# Side-chain swaps in a nanobody against UPF0235 protein HKO70_01645

Target, UPF0235 protein HKO70_01645 from Acidimicrobiia: MADPLRFEVRVRPRARSTSVGGTWGPADALVVSVTAPAVDGQGNRAVLKLLASALHVRPRQLSIASGAHHRSKVIELSDPPPGTRDRLEHLRVDPG

Starting nanobody: QVQLVESGGGLVQAGGSLRLSCAASGFTISGYLARWYRQAPGKEREWVAAITSESGIPYYADSVKGRFTISRDNAKNTVYLQMNSLKPEDTAVYYCNVVRQGPDEGRENYWGQGTQVTVSA

The two are predicted to dock like this:
């Protein structure tokens, strides 16, 4: 069982399309764009589903450790499979 | 103390090659995402290449794909950038960067001081 991984995300609501990638702010939070106008229980579920797809993990491995009602959130990934850190690092690379 | 030191820069004619090295001291680069950036005079710093921490998967900016190769040697605590088919447009100060998720939400992020690469026509 691998140790949990925690990382910051910044949610962009009301985007034209959903996406995961790039960084925001001094903590280099991973940007998650959603089409929904608000961040609530349904919005949080959409964010976790997008992250699970992008990281190739199951949604139940992801939870919000803090910031459930804020656009800046800390995500916890339990039991990350091999290569997950590489994928997270790839998503943060900002080509430009 | 903690330090990244770039080396291998210099003056080279267009079409030539250089190999940059980035040696870490005071910490081990194992577990860090490693990146190269460059900054030409009067321009913003731009990303050039990255290599992932676990599997060493490389990624490149479009402007350098096929010409540059990033690599790492964790045993030597060093990151490399092999630059082939150099163009005058590649002239810049090249910076090494390593980053990882630190304890809790913090990030550990270290930069070198840079090494000059000059490509003459």
């Amino acid at each position: 069982m691998a140790d949990p991984l925690r990382f910051e995300v910044r949610v962009r609501p009301r985007a034209r399309s959903t996406s995961v990638g790039g960084t925001w702010g001094p903590a280099d939070a991973l940007v998650v764009s959603v089409t929904a106008p608000a961040v609530d229980g349904q919005g949080n579920r959409a964010v976790l589903k997008l992250l699970a797809s992008a990281l190739h993990v199951r949604p139940r491995q992801l939870s919000i450790a803090s910031g459930a009602h804020h656009r800046s959130k800390v995500i916890e990934l339990s039991d990350p499979p091999p290569g997950t850190r590489d994928r997270l690092e790839h998503l943060r690379v900002d080509p430009g | 103390q903690v330090q990244l030191v770039e080396s291998g820069g210099g003056l080279v004619q267009a079409g030539g090659s250089l190999r940059l090295s980035c040696a870490a001291s005071g910490f081990t680069i194992s577990g860090y995402l490693a990146r190269w950036y460059r900054q030409a005079p009067g321009k913003e710093r731009e990303w050039v290449a990255a290599i992932t921490s676990e599997s060493g998967i490389p990624y490149y900016a479009d402007s350098v794909k096929g010409r540059f190769t990033i690599s790492r040697d964790n045993a030597k605590n060093t990151v490399y950038l092999q630059m082939n088919s150099l163009k005058p447009e590649d002239t810049a100060v090249y910076y090494c960067n390593v980053v990882r998720q630190g304890p809790d939400e913090g990030r550990e992020n270290y930069w070198g001081q840079g090494t000059q690469v000059t490509v003459s026509a």

The site spans helical target residues between R85 and V93, strand residues including L5 to F7, and the G25 to D28 loop. Numbering runs sequentially along each chain, without antibody conventions. All structures and binding effects here are computed, not measured. Each candidate is made from, and compared with, the best design so far.

## P103I

Q: What does P103I do in CDR3?

A: It ranks better and is kept. Proline has no stable target contact, whereas isoleucine packs against target R6, probably supplying useful nonpolar surface. Binder R107 also leaves target R92, which may ease charge repulsion.

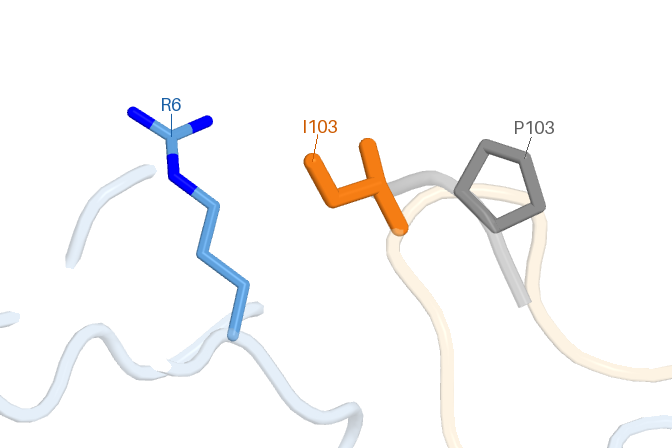
P103I near target R6, with the old binder overlaid on the new pose: old side chain gray, new orange, target blue. Dashes in these pictures mark polar contacts in a single prediction; the discussion ignores those that don't recur across predictions.

## G31A

Q: How does G31A fare in CDR1?

A: Predicted affinity is essentially unchanged, so glycine stays. Glycine only grazes target E89, and alanine's added methyl finds no lasting partner.

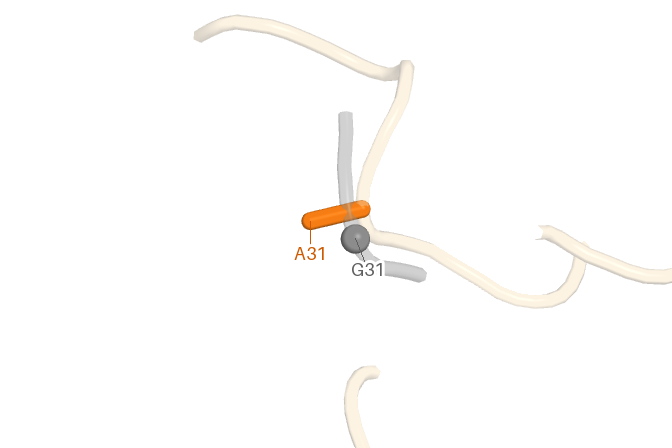
G31A, with no target residue close enough to draw.

## S53Y

Q: What follows from S53Y in CDR2?

A: It ranks far worse and is dropped. Serine hydrogen-bonds to target E89 through its backbone and side chain. With tyrosine, no reliable binding arrangement emerges, possibly because the ring lacks room.

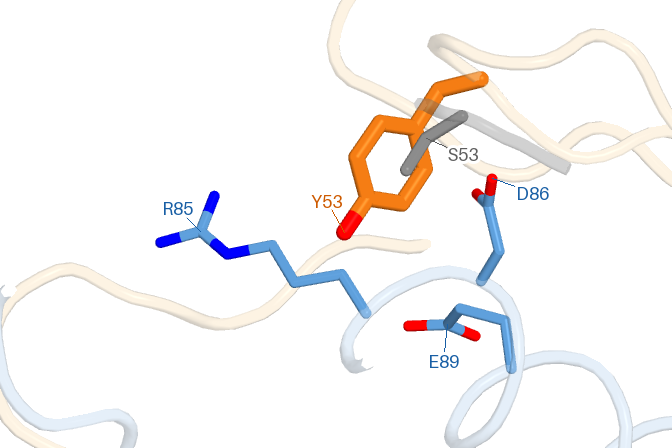
S53Y with target R85, D86 and E89.

## G102F

Q: What does G102F do in CDR3?

A: The modelled interface improves, and the swap stays. Glycine merely brushes target R6, while phenylalanine rests against target L5, R85 and L88. The leucines and arginine's hydrocarbon stem plausibly suit an aromatic ring.

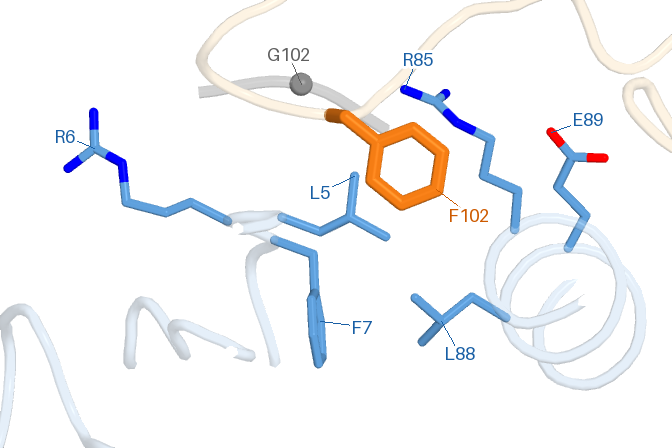
G102F with target L5, R6, F7, R85, L88 and E89.

## I57R

Q: How does I57R fare in CDR2?

A: It ranks about the same and is not adopted. Isoleucine lies against target D86, but arginine, despite its complementary charge, forms no stable contact. That packing seems dispensable.

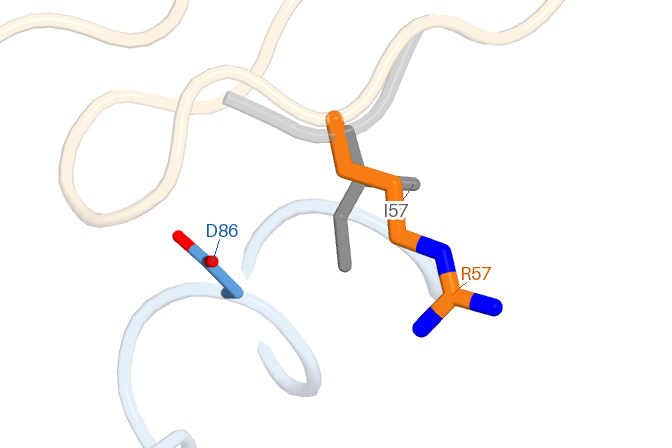
I57R with target D86.

## S53K

Q: What follows from S53K in CDR2?

A: This candidate is expected to be a far weaker binder and is discarded. Serine's hydrogen bonds to target E89 give way to an uncertain placement. Lysine could pair with nearby acids, but, like tyrosine, may be too large.

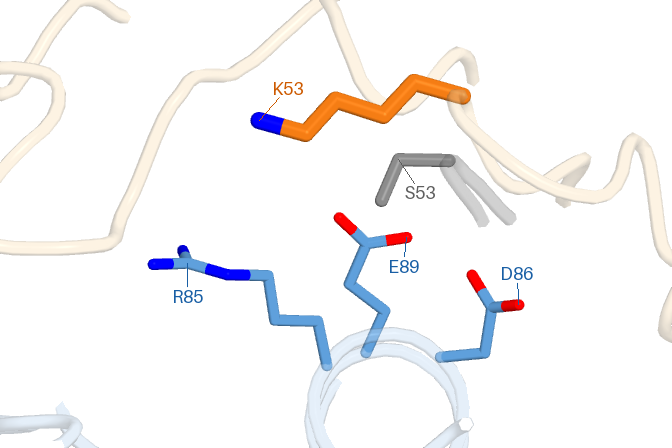
S53K with target R85, D86 and E89.

## F102E

Q: What does F102E do in CDR3?

A: It is predicted to weaken binding, so phenylalanine stays. Glutamate still touches target L5 and forms a salt bridge with target R85, but loses the packing on R85 and L88. Binder D104, E105 and R107 lose their salt bridges too. Nonpolar bulk appears more useful here than charge.

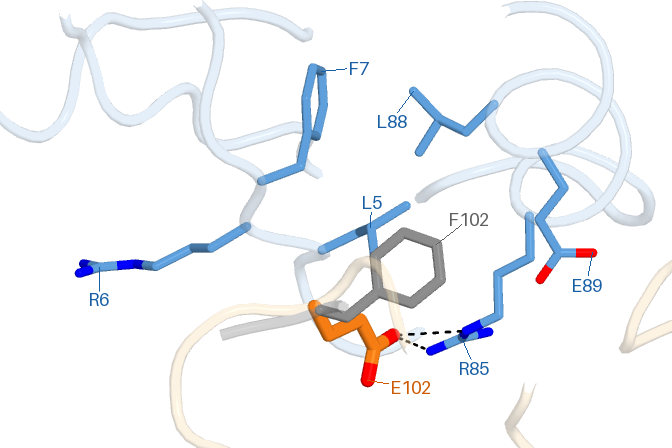
F102E with target L5, R6, F7, R85, L88 and E89.

## Q101S

Q: How does Q101S fare in CDR3?

A: Predicted affinity is higher, and serine is carried forward. Glutamine hydrogen-bonds to target D28; serine instead bonds to target E89 and, through its backbone, target R92. Binder R100's backbone also reaches R92, suggesting that the shorter side chain lets the loop settle against the helix.

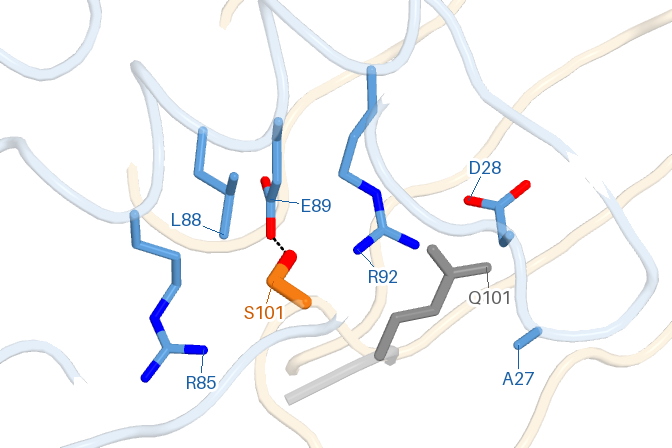
Q101S with target A27, D28, R85, L88, E89 and R92.

## S55E

Q: What follows from S55E in CDR2?

A: The modelled interface deteriorates, so serine remains. The backbone hydrogen bond to target D86 survives, but serine's side-chain bond is replaced by a negative charge beside that acid, probably causing repulsion.

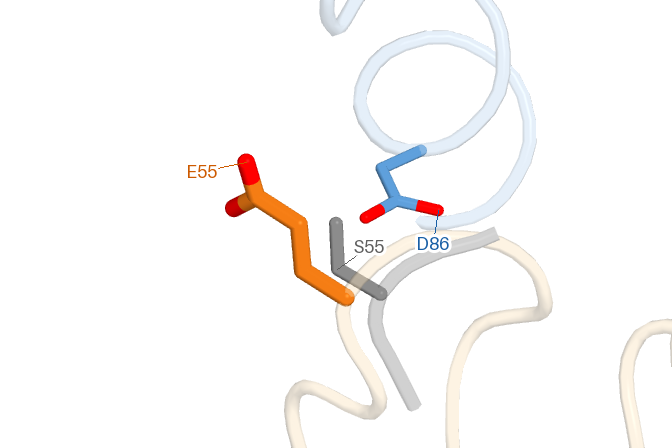
S55E with target D86.

## R107I

Q: What does R107I do in CDR3?

A: It is predicted to strengthen binding and is retained. Arginine's salt bridge with target E8 gives way to isoleucine packing on target A27, a reasonable nonpolar match. Rearrangement may also contribute: binder S101 trades target E89 for the A27 backbone, and binder I103 regains contact with target F7.

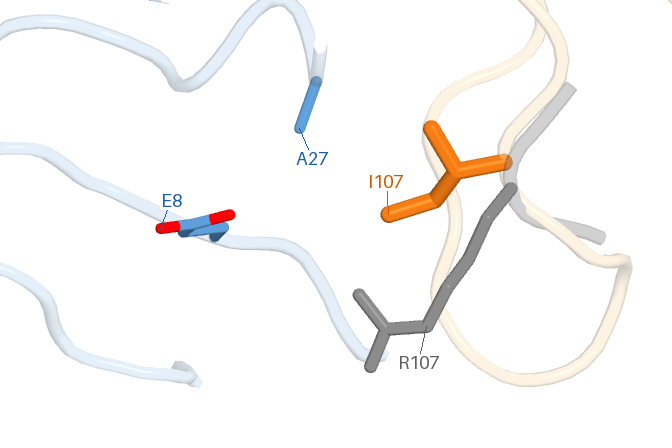
R107I with target E8 and A27.

## T52N

Q: How does T52N fare in CDR2?

A: Predicted affinity is far lower, and threonine stays. Asparagine still touches target D86, but its hydrogen bond moves from there to target E89. The backbones of binder E54 and S55 also release D86, suggesting that threonine organizes the loop's hold on this acid.

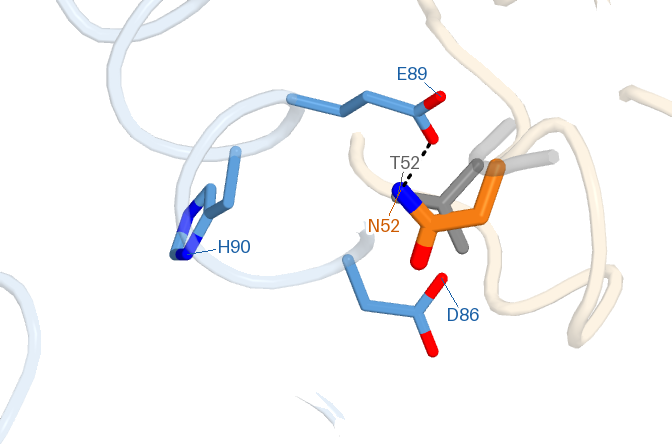
T52N with target D86, E89 and H90.

## L33A

Q: What follows from L33A in CDR1?

A: The candidate is expected to be a stronger binder and becomes the best design so far. Leucine packs against target E89 and V93, alanine against E89 alone. The contacts do not explain the gain, though reduced crowding is possible.

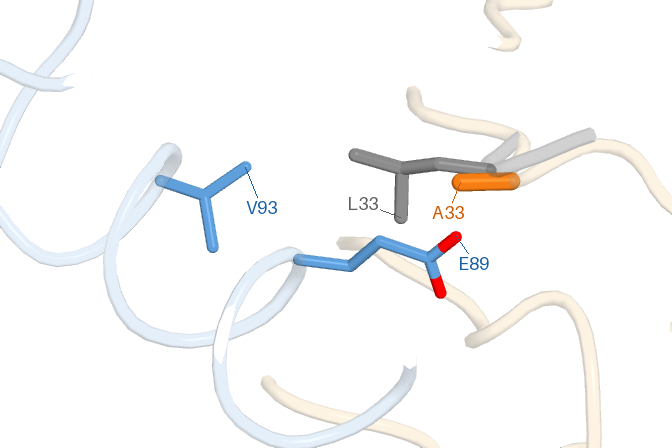
L33A with target E89 and V93.

## V99S

Q: What does V99S do in CDR3?

A: It ranks worse, so valine remains. Valine sits against target D28, which serine hardly reaches. Binder N109 gains a hydrogen bond to D28, apparently too little to replace the packing.

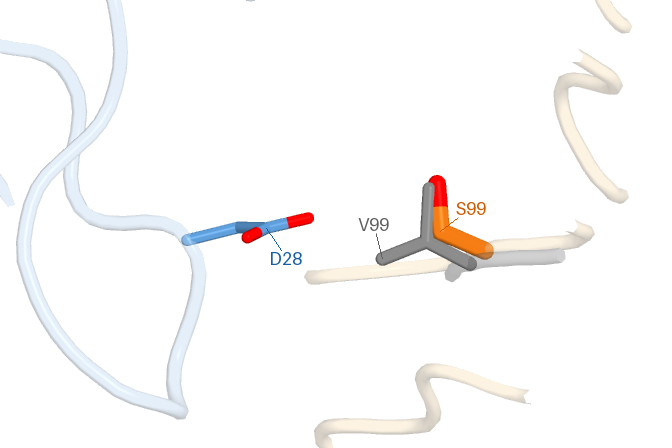
V99S with target D28.

## R35Q

Q: How does R35Q fare in CDR1?

A: Binding is predicted to weaken, and arginine is retained. Both residues pack on target V93, but neutral glutamine loses the salt bridge with target D28. Binder V99 also leaves D28, so the charge pair may help position its neighbours.

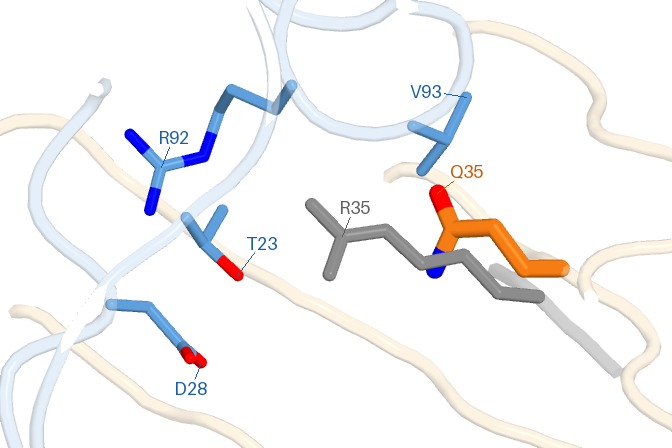
R35Q with target T23, D28, R92 and V93.

## S53G

Q: What follows from S53G in CDR2?

A: The ranking hardly moves, and serine stays. Glycine keeps the backbone hydrogen bond to target E89 without serine's side-chain bond. Alongside the tyrosine and lysine results, this suggests that small size matters more than the hydroxyl.

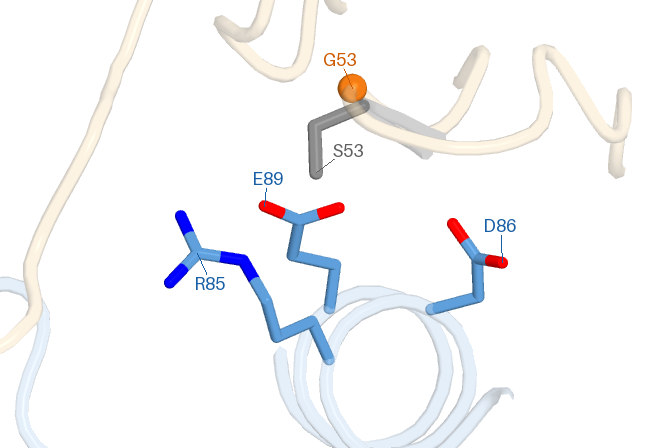
S53G with target R85, D86 and E89.

## N109F

Q: What does N109F do in CDR3?

A: Predicted affinity is lower, so the swap is dropped. Asparagine hydrogen-bonds to the backbone of target P26, while phenylalanine only packs against that residue. This loop edge seems to prefer a polar partner.

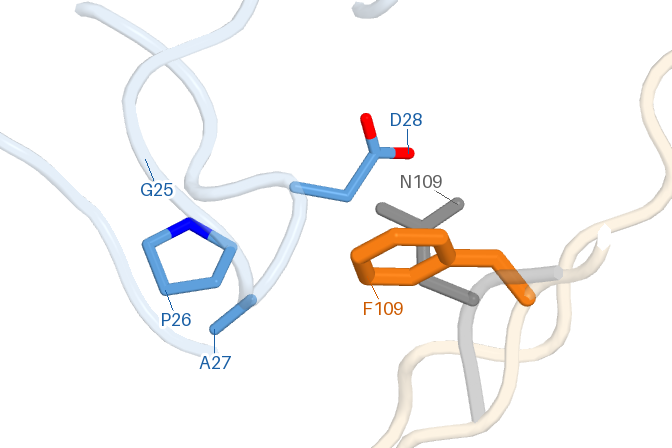
N109F with target G25, P26, A27 and D28.

## G31L

Q: How does G31L fare in CDR1?

A: The modelled interface deteriorates sharply, and glycine stays. Glycine now skims target R85, while leucine makes no lasting target contact. Binder D104 loses its salt bridge with target R6, among other shifts, but these do not clearly explain so large a drop. Since alanine is tolerated, bulk may disturb the binder's loops.

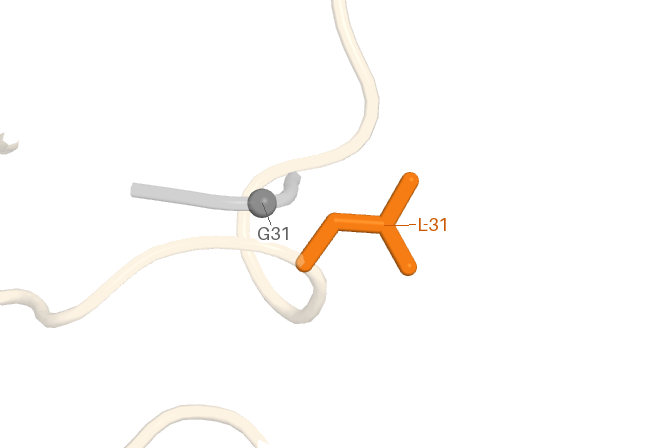
G31L, with no target residue close enough to draw.

## The resulting design

The best design overall carries L33A+Q101S+G102F+P103I+R107I. It ranks far better than the start, and its interface is predicted with confidence.

Final nanobody: QVQLVESGGGLVQAGGSLRLSCAASGFTISGYAARWYRQAPGKEREWVAAITSESGIPYYADSVKGRFTISRDNAKNTVYLQMNSLKPEDTAVYYCNVVRSFIDEGIENYWGQGTQVTVSA

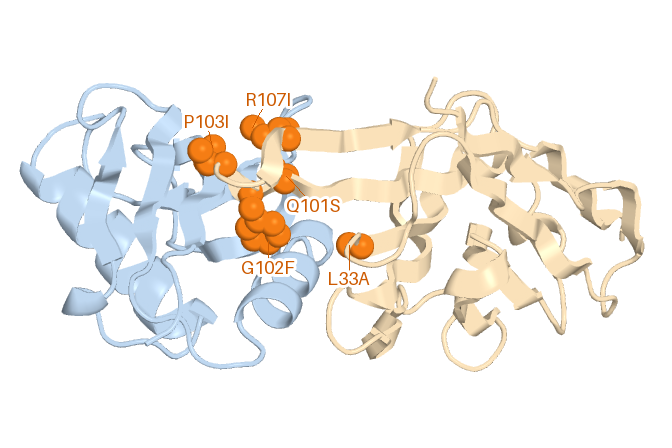
The final complex, with the target pale blue, the binder pale orange and side chains changed from the start as orange spheres.

## What this target wants from a binder

The predictions favor compact residues facing the target's helical acids. Binder T52 and S55 hydrogen-bond to target D86, while a small residue at binder 53, serine or glycine, holds target E89 through its backbone. Nearby, alanine is preferred to leucine at binder 33.

In CDR3, they favor serine at 101 and nonpolar side chains around it: V99 against target D28, F102 against target L5, R85 and L88, I103 against target R6, F7 and V74, and I107 against target A27. Polar support comes from binder R35 pairing with target D28 and binder N109 bonding to the target P26 backbone. Binder D104 and E105 also form salt bridges with target R6 and R85, though neither is varied here.

The models argue against bulk at binder 31 or 53, glutamate at 55 or 102, and asparagine at 52. They also disfavor giving up the packing at 99, the positive charge at 35 or the hydrogen bond at 109.